Target, a DUF3828 domain-containing protein from Kosakonia: MRYVLSLLLALYLPFASANTGTDVQKEITAFYTYYLNEFGKTPPDELIKTKTMQQWASKKLLARMAVIYDMPEQELLGSDYFTYCQDYDPAWIARLNVSPAKPDGDSMKLDVSLGIENNKAKHLQVWTRKEEGKWKIWRVVDAGNHYEQKLY

Starting design, a 94-residue minibinder: GPLPPAKRARVLARTFGFLKRLIEDVFPPEDYPIIYRYGEQYVAALIDGRDADAVVREAERELAGDPALGAKFKRLIVRQRPRLEKLVAYLRSQ

The site on the target was largely made of loops and was rich in acidic side chains. It included the stretch from Phe39 to Glu46, a patch around Asp70, Pro72 and Glu73, and Asp80, the loop from Gln86 to Asp89, and Glu117 on a strand. The binder laid its fourth helix across this surface, with additional contacts from its first helix. Every structure and effect described here was computed with a predictive model, and none was measured. Each mutant was compared with the template, meaning the best design up to that point, beginning with the starting design.

Arg79Met, in the binder's fourth helix, made the design far less likely to bind, by the model. Arg79 had rested against the target's Phe39, Pro44 and Asp80, giving a hydrogen bond to the Phe39 backbone and forming a salt bridge with Asp80. With methionine, the binder could not be placed reliably on the target. Methionine is long and flexible but has neither a charge nor a side-chain hydrogen-bond donor, which suggested that filling the space was insufficient.

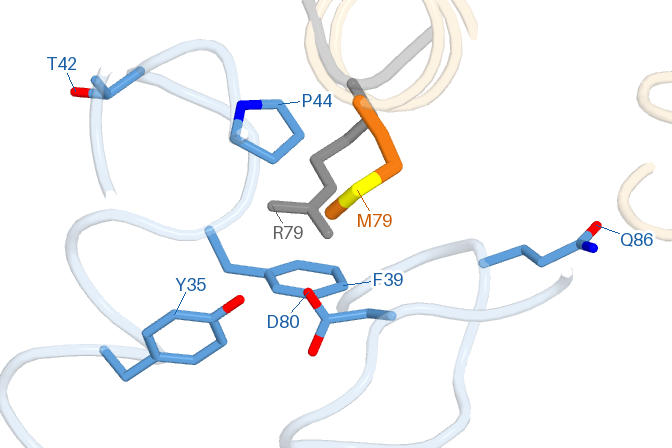
Arg79Met, with the old side chain in gray, the new one in orange and target residues, including Phe39, Pro44 and Asp80, in blue. Only one of the repeated predictions is pictured each time, with dashes for its possible hydrogen bonds; the discussion ignores those that don't recur across predictions.

Arg79His underperformed the template by a wide margin in silico. Histidine still lay against the target's Phe39, Pro44 and Asp80, but the salt bridge became a hydrogen bond and the bond to the Phe39 backbone disappeared. New contacts elsewhere, including a salt bridge from binder Arg75 to target Asp89, did not compensate. The shorter, mostly neutral ring probably could not serve the carboxylate and the backbone together as arginine had.

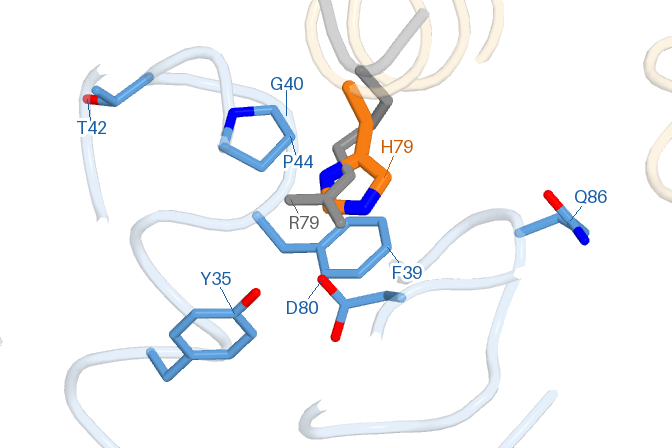
Arg79His among the target's Phe39, Pro44, Asp80 and Gln86.

Arg14Pro, in the first helix, left the design about as likely to bind as before, by the model, and the template was retained. Arg14 had formed a salt bridge with target Glu73, whereas proline made no lasting contact. That ion pair appeared dispensable in this setting, and even proline, which often disturbs helices, carried no evident cost.

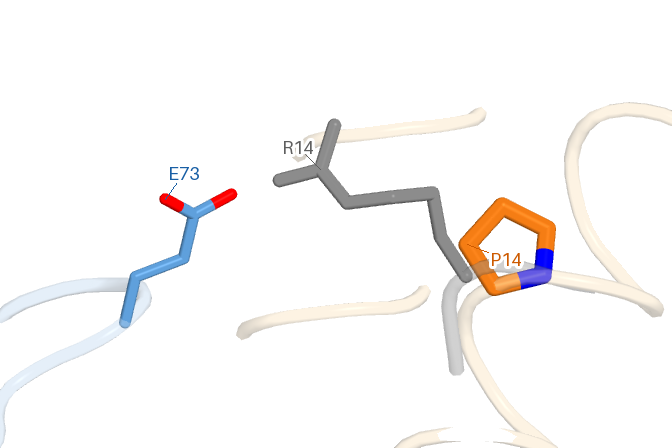
Arg14Pro shown with the target's Glu73.

With Arg75Ile, in the fourth helix, the model rated binding much less likely. Arg75 had lain against the target's Gly40 and Asp89, paired with Asp87 and hydrogen-bonded to the backbone of Tyr88. Isoleucine kept only the Gly40 contact. A short, branched hydrocarbon offers nothing to a carboxylate, so the likely cost was the loss of the link to this acidic loop.

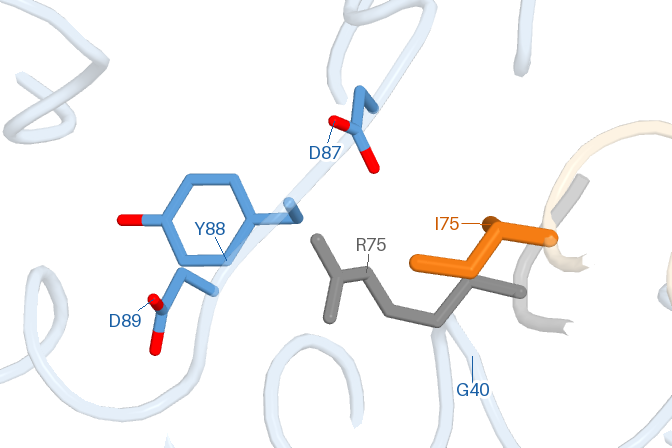
Arg75Ile with the target's Gly40, Asp87, Tyr88 and Asp89.

Tyr90Leu, near the end of the fourth helix, outperformed the template in silico. Leucine sat against the target's Pro72 and Glu73, just as tyrosine had, and binder Lys86 gained a contact with Pro72. A compact aliphatic side chain may have fitted the proline ring more comfortably, and leucine also favors helices, although such similar contacts left the cause uncertain. This mutant became the template.

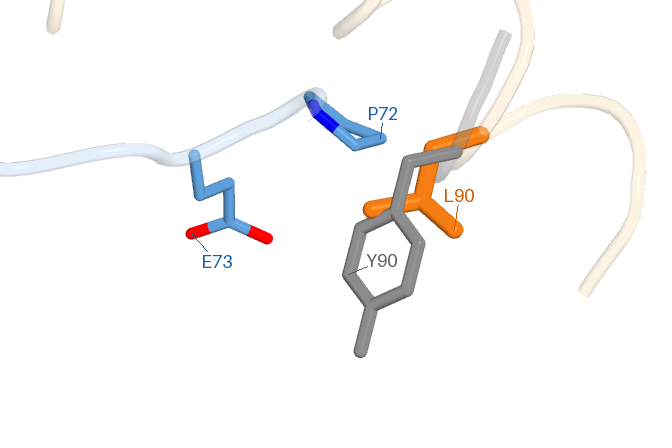
Tyr90Leu beside the target's Pro72 and Glu73.

Arg79Gly greatly underperformed the new template in silico. It removed the side chain that had joined the target's Phe39 backbone to Asp80 while leaning on Pro44, and the model no longer settled on a bound arrangement. Glycine can also loosen a helix, but the methionine and histidine results suggested that losing arginine was explanation enough.

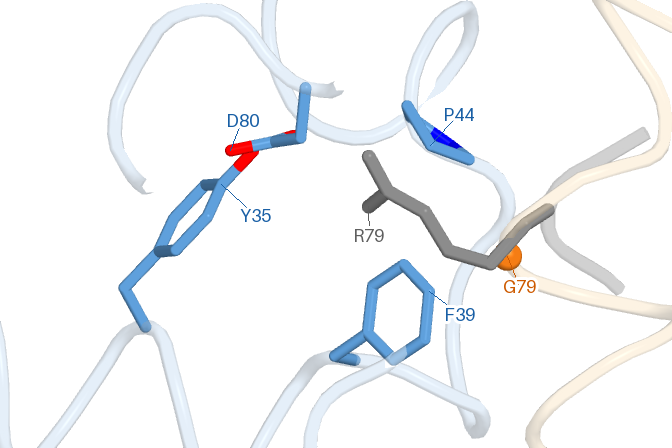
Arg79Gly with the target's Tyr35, Phe39, Pro44 and Asp80.

Leu22Lys, in the first helix, made the design more likely to bind, by the model. Leucine had made no consistent contact with the target, while lysine donated a hydrogen bond to the backbone of target Gly78. Binder Asp25 also came against target Gln86, and binder Arg83 against target Gln74. A long side chain with an amino tip plausibly reached an exposed loop carbonyl, and its charge may have suited the acidic surroundings. The mutation joined Tyr90Leu in the template.

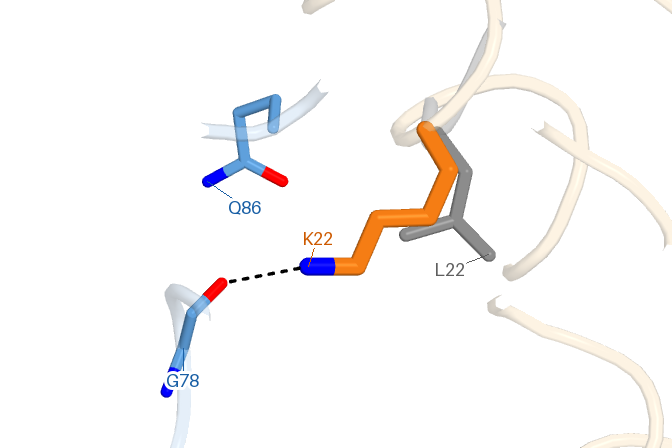
Leu22Lys near the target's Gly78 and Gln86.

Lys86Gln, in the fourth helix, underperformed in silico. Lys86 had contacted the target's Asp70 and Pro72 and formed a salt bridge with Asp70, while glutamine instead hydrogen-bonded to the backbone of target Tyr69. Contacts from binder Pro82 to target Pro44 and from binder Arg83 to target Gln74 were also lost. A neutral hydrogen bond seemed a poor exchange for a charge pair here.

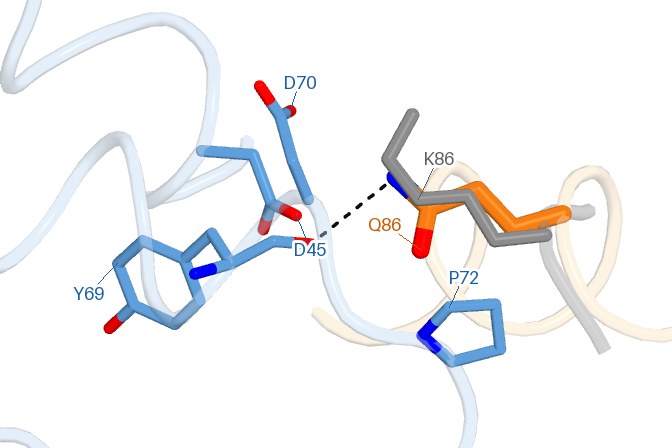
Lys86Gln with the target's Asp45, Tyr69, Asp70 and Pro72.

The Arg79Lys mutant was far less likely to bind than the template, by the model. Where arginine had engaged the target's Phe39, Pro44 and Asp80, lysine yielded no dependable complex, even though it preserved the positive charge. Arginine ends in a flat guanidinium group that donates hydrogen bonds across a broad edge, whereas lysine ends in a compact amino group. The position therefore appeared to depend on arginine's shape and reach as well as its charge.

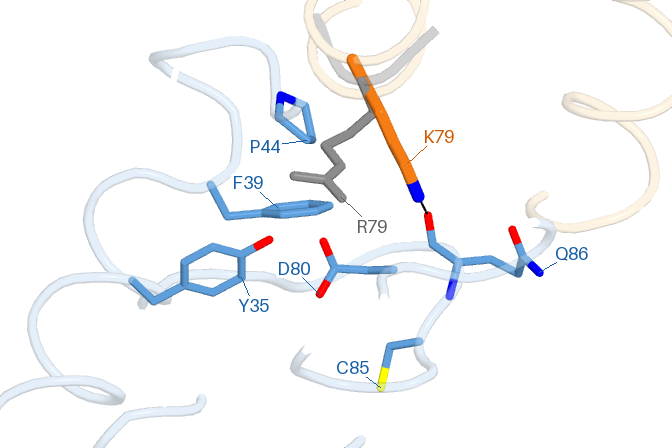
Arg79Lys among the target's Phe39, Pro44, Asp80 and Gln86.

Val78Asp, in the fourth helix, also underperformed severely in silico. Valine had nestled against the target's Gly40, Lys41, Thr42 and Pro43, and with aspartate the binder's placement became uncertain. Burying a carboxylate there would mean stripping away its water and bringing negative charge to an already acidic site, either of which could have accounted for the result.

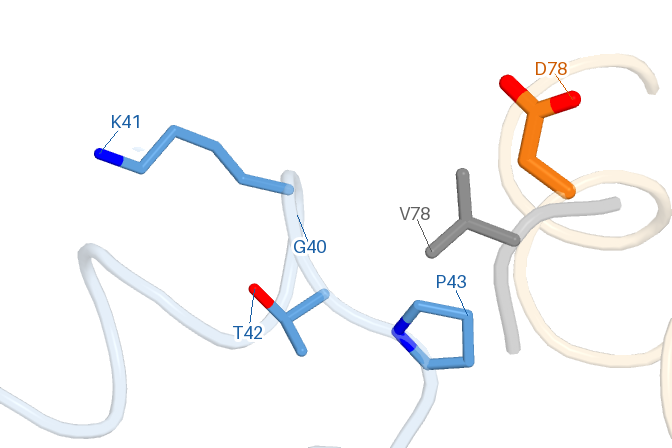
Val78Asp against the target stretch from Gly40 to Pro43.

Arg83Thr, further along the same helix, lowered the modelled likelihood of binding. Arg83 had lain against target Gln74 and hydrogen-bonded to its backbone, but threonine only grazed target Pro72. It was probably too short to span the gap to this loop, and its branching next to the backbone is also less favorable in a helix.

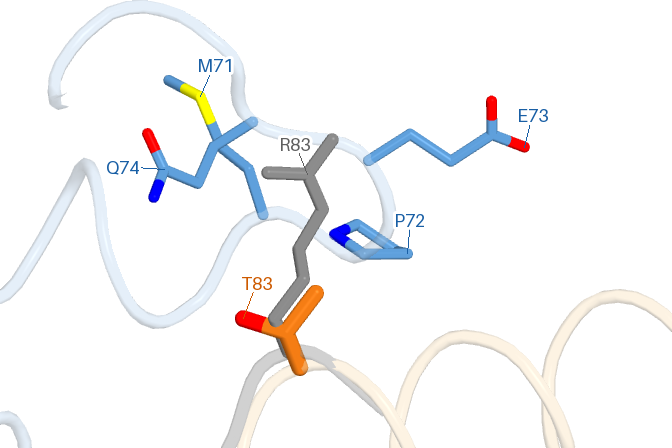
Arg83Thr with the target's Met71, Pro72, Glu73 and Gln74.

Arg14Met underperformed the template in silico. In this template Arg14 only brushed target Glu73, and methionine found no stable partner, while binder Arg83 lost its contact with target Gln74. Since proline had been tolerated at position 14 in the starting design, the loss of charge alone was an unconvincing explanation. The effect may have been indirect or specific to this template, and the local contacts did not settle it.

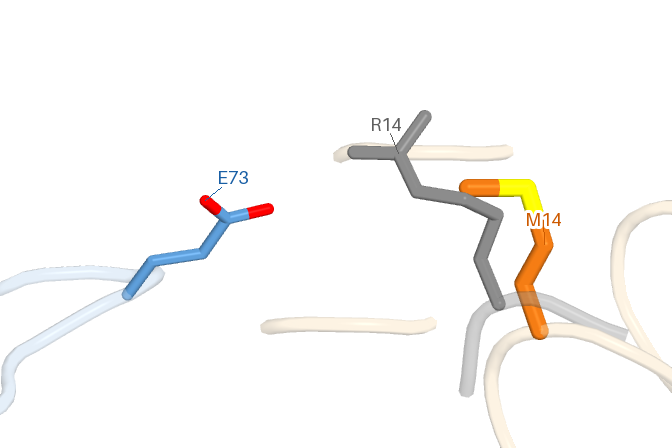
Arg14Met shown with the target's Glu73.

Arg81Lys, in the fourth helix, raised the likelihood of binding, by the model. Arg81 had paired with target Glu46 in the starting design but merely skimmed target Pro43 in the template, and lysine made no persistent contact. The larger changes lay elsewhere. Binder Arg83 left target Gln74 to form a salt bridge with Asp45 and rest on Tyr69, and binder Lys72 met target Asp87. Meanwhile, binder Arg79 lost its close packing on target Asp80 but kept the salt bridge, and binder Pro82 parted from target Pro44. The benefit may have come from this resettling of neighbors. The mutation was carried forward with Tyr90Leu and Leu22Lys.

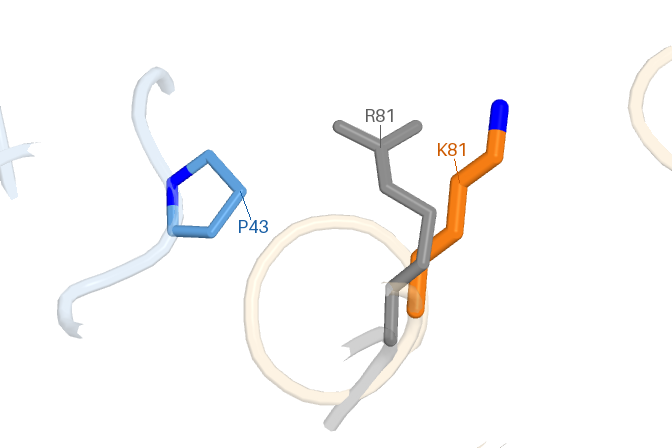
Arg81Lys near the target's Pro43.

Pro82Gly performed on a par with the template in silico and was not kept. Proline had sat against the target's Pro43 and Asp45, while glycine hardly reached Asp45. Binder Arg83 traded the target's Asp45 and Tyr69 for a hydrogen bond to the Leu76 backbone, and binder Lys72 left target Asp87. In return, binder Arg79 and Lys81 settled against target Asp80 and Pro43, respectively. The gains and losses may simply have balanced.

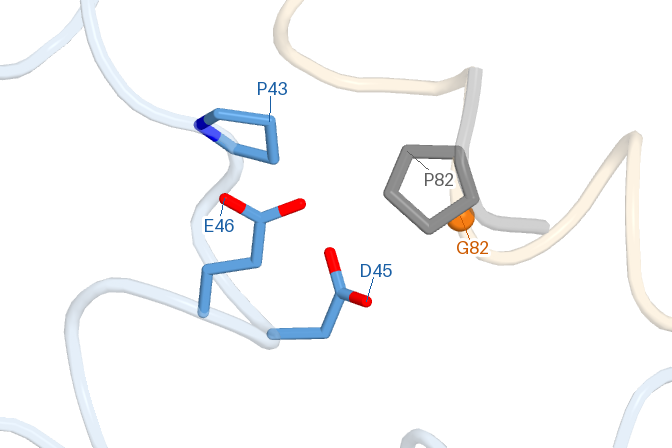
Pro82Gly with the target's Pro43, Asp45 and Glu46.

Arg83Phe left the design less likely to bind, by the model. Phenylalanine preserved the contact with target Tyr69 and added Pro44, but could not replace arginine's salt bridge to Asp45. Binder Lys86 also lost its salt bridge to target Asp70, though the side chains still touched. Together with the threonine result, this suggested that position 83 favored a long, charged hydrogen-bond donor over either a small polar group or hydrophobic bulk.

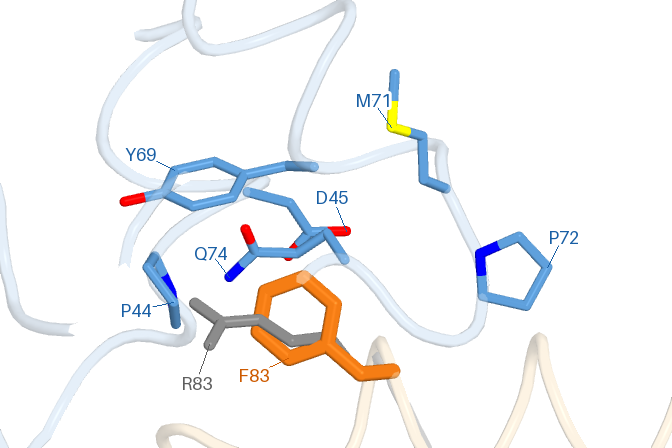
Arg83Phe among the target's Pro44, Asp45 and Tyr69.

Arg75Met underperformed heavily in silico. Arginine had bridged the target's Gly40 and the loop from Asp87 to Asp89, and methionine gave no trustworthy bound structure. Both a branched and a long, flexible hydrophobic residue had now fared badly here, pointing to the Asp87 salt bridge and the Tyr88 backbone hydrogen bond as the probable reasons arginine was preferred.

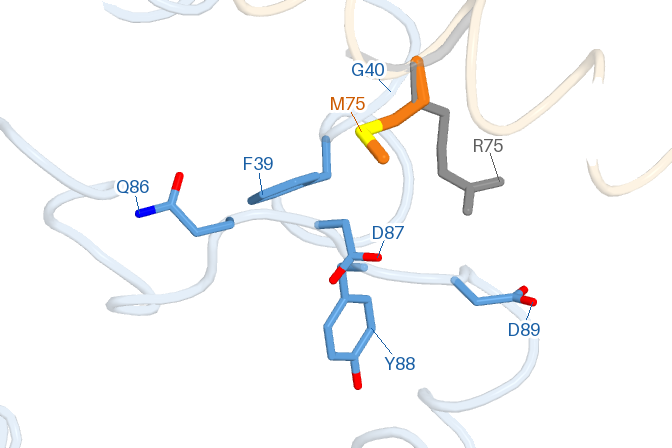
Arg75Met with the target's Gly40, Asp87, Tyr88 and Asp89.

The best design overall combined Leu22Lys, Arg81Lys and Tyr90Leu and was, by the model, far more likely to bind than the starting design, with a confidently predicted interface. Its sequence was: GPLPPAKRARVLARTFGFLKRKIEDVFPPEDYPIIYRYGEQYVAALIDGRDADAVVREAERELAGDPALGAKFKRLIVRQKPRLEKLVALLRSQ

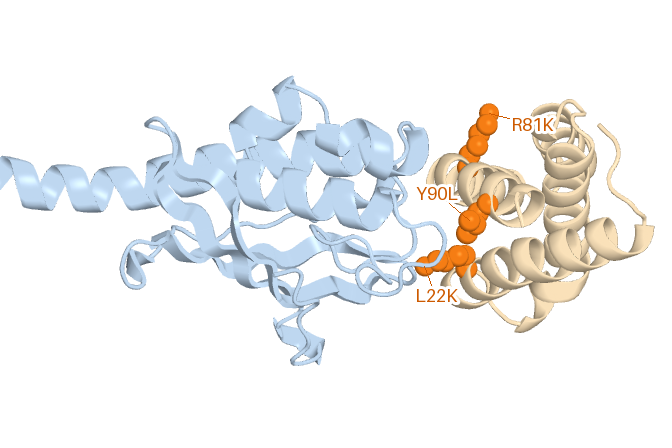
The whole final complex, with the target in pale blue, the binder in pale orange and the side chains changed by Leu22Lys, Arg81Lys and Tyr90Leu as orange spheres.

Against this target, the predictions favored a helix presenting positive side chains that could engage both acidic residues and exposed backbone. Binder Arg75, Val78 and Arg79 appeared to carry the interface, with Arg75 reaching the target's Asp87 and Tyr88, Val78 offering a small nonpolar surface to Gly40 through Pro43, and Arg79 joining Phe39 to Asp80. Binder Arg83 and Lys86 supported them with long, charged side chains near the target's Asp45 and Asp70. Around this core, the model preferred leucine to tyrosine at binder position 90, facing target Pro72, and lysine at positions 22 and 81, although neither lysine held a steady target contact in the final complex. Position 82 tolerated glycine, and position 14 gave mixed results. The predictions argued against replacing Arg75 with a hydrophobic residue, exchanging Arg79 even for lysine, placing an acid at position 78, or removing the positive charge at 83 or 86.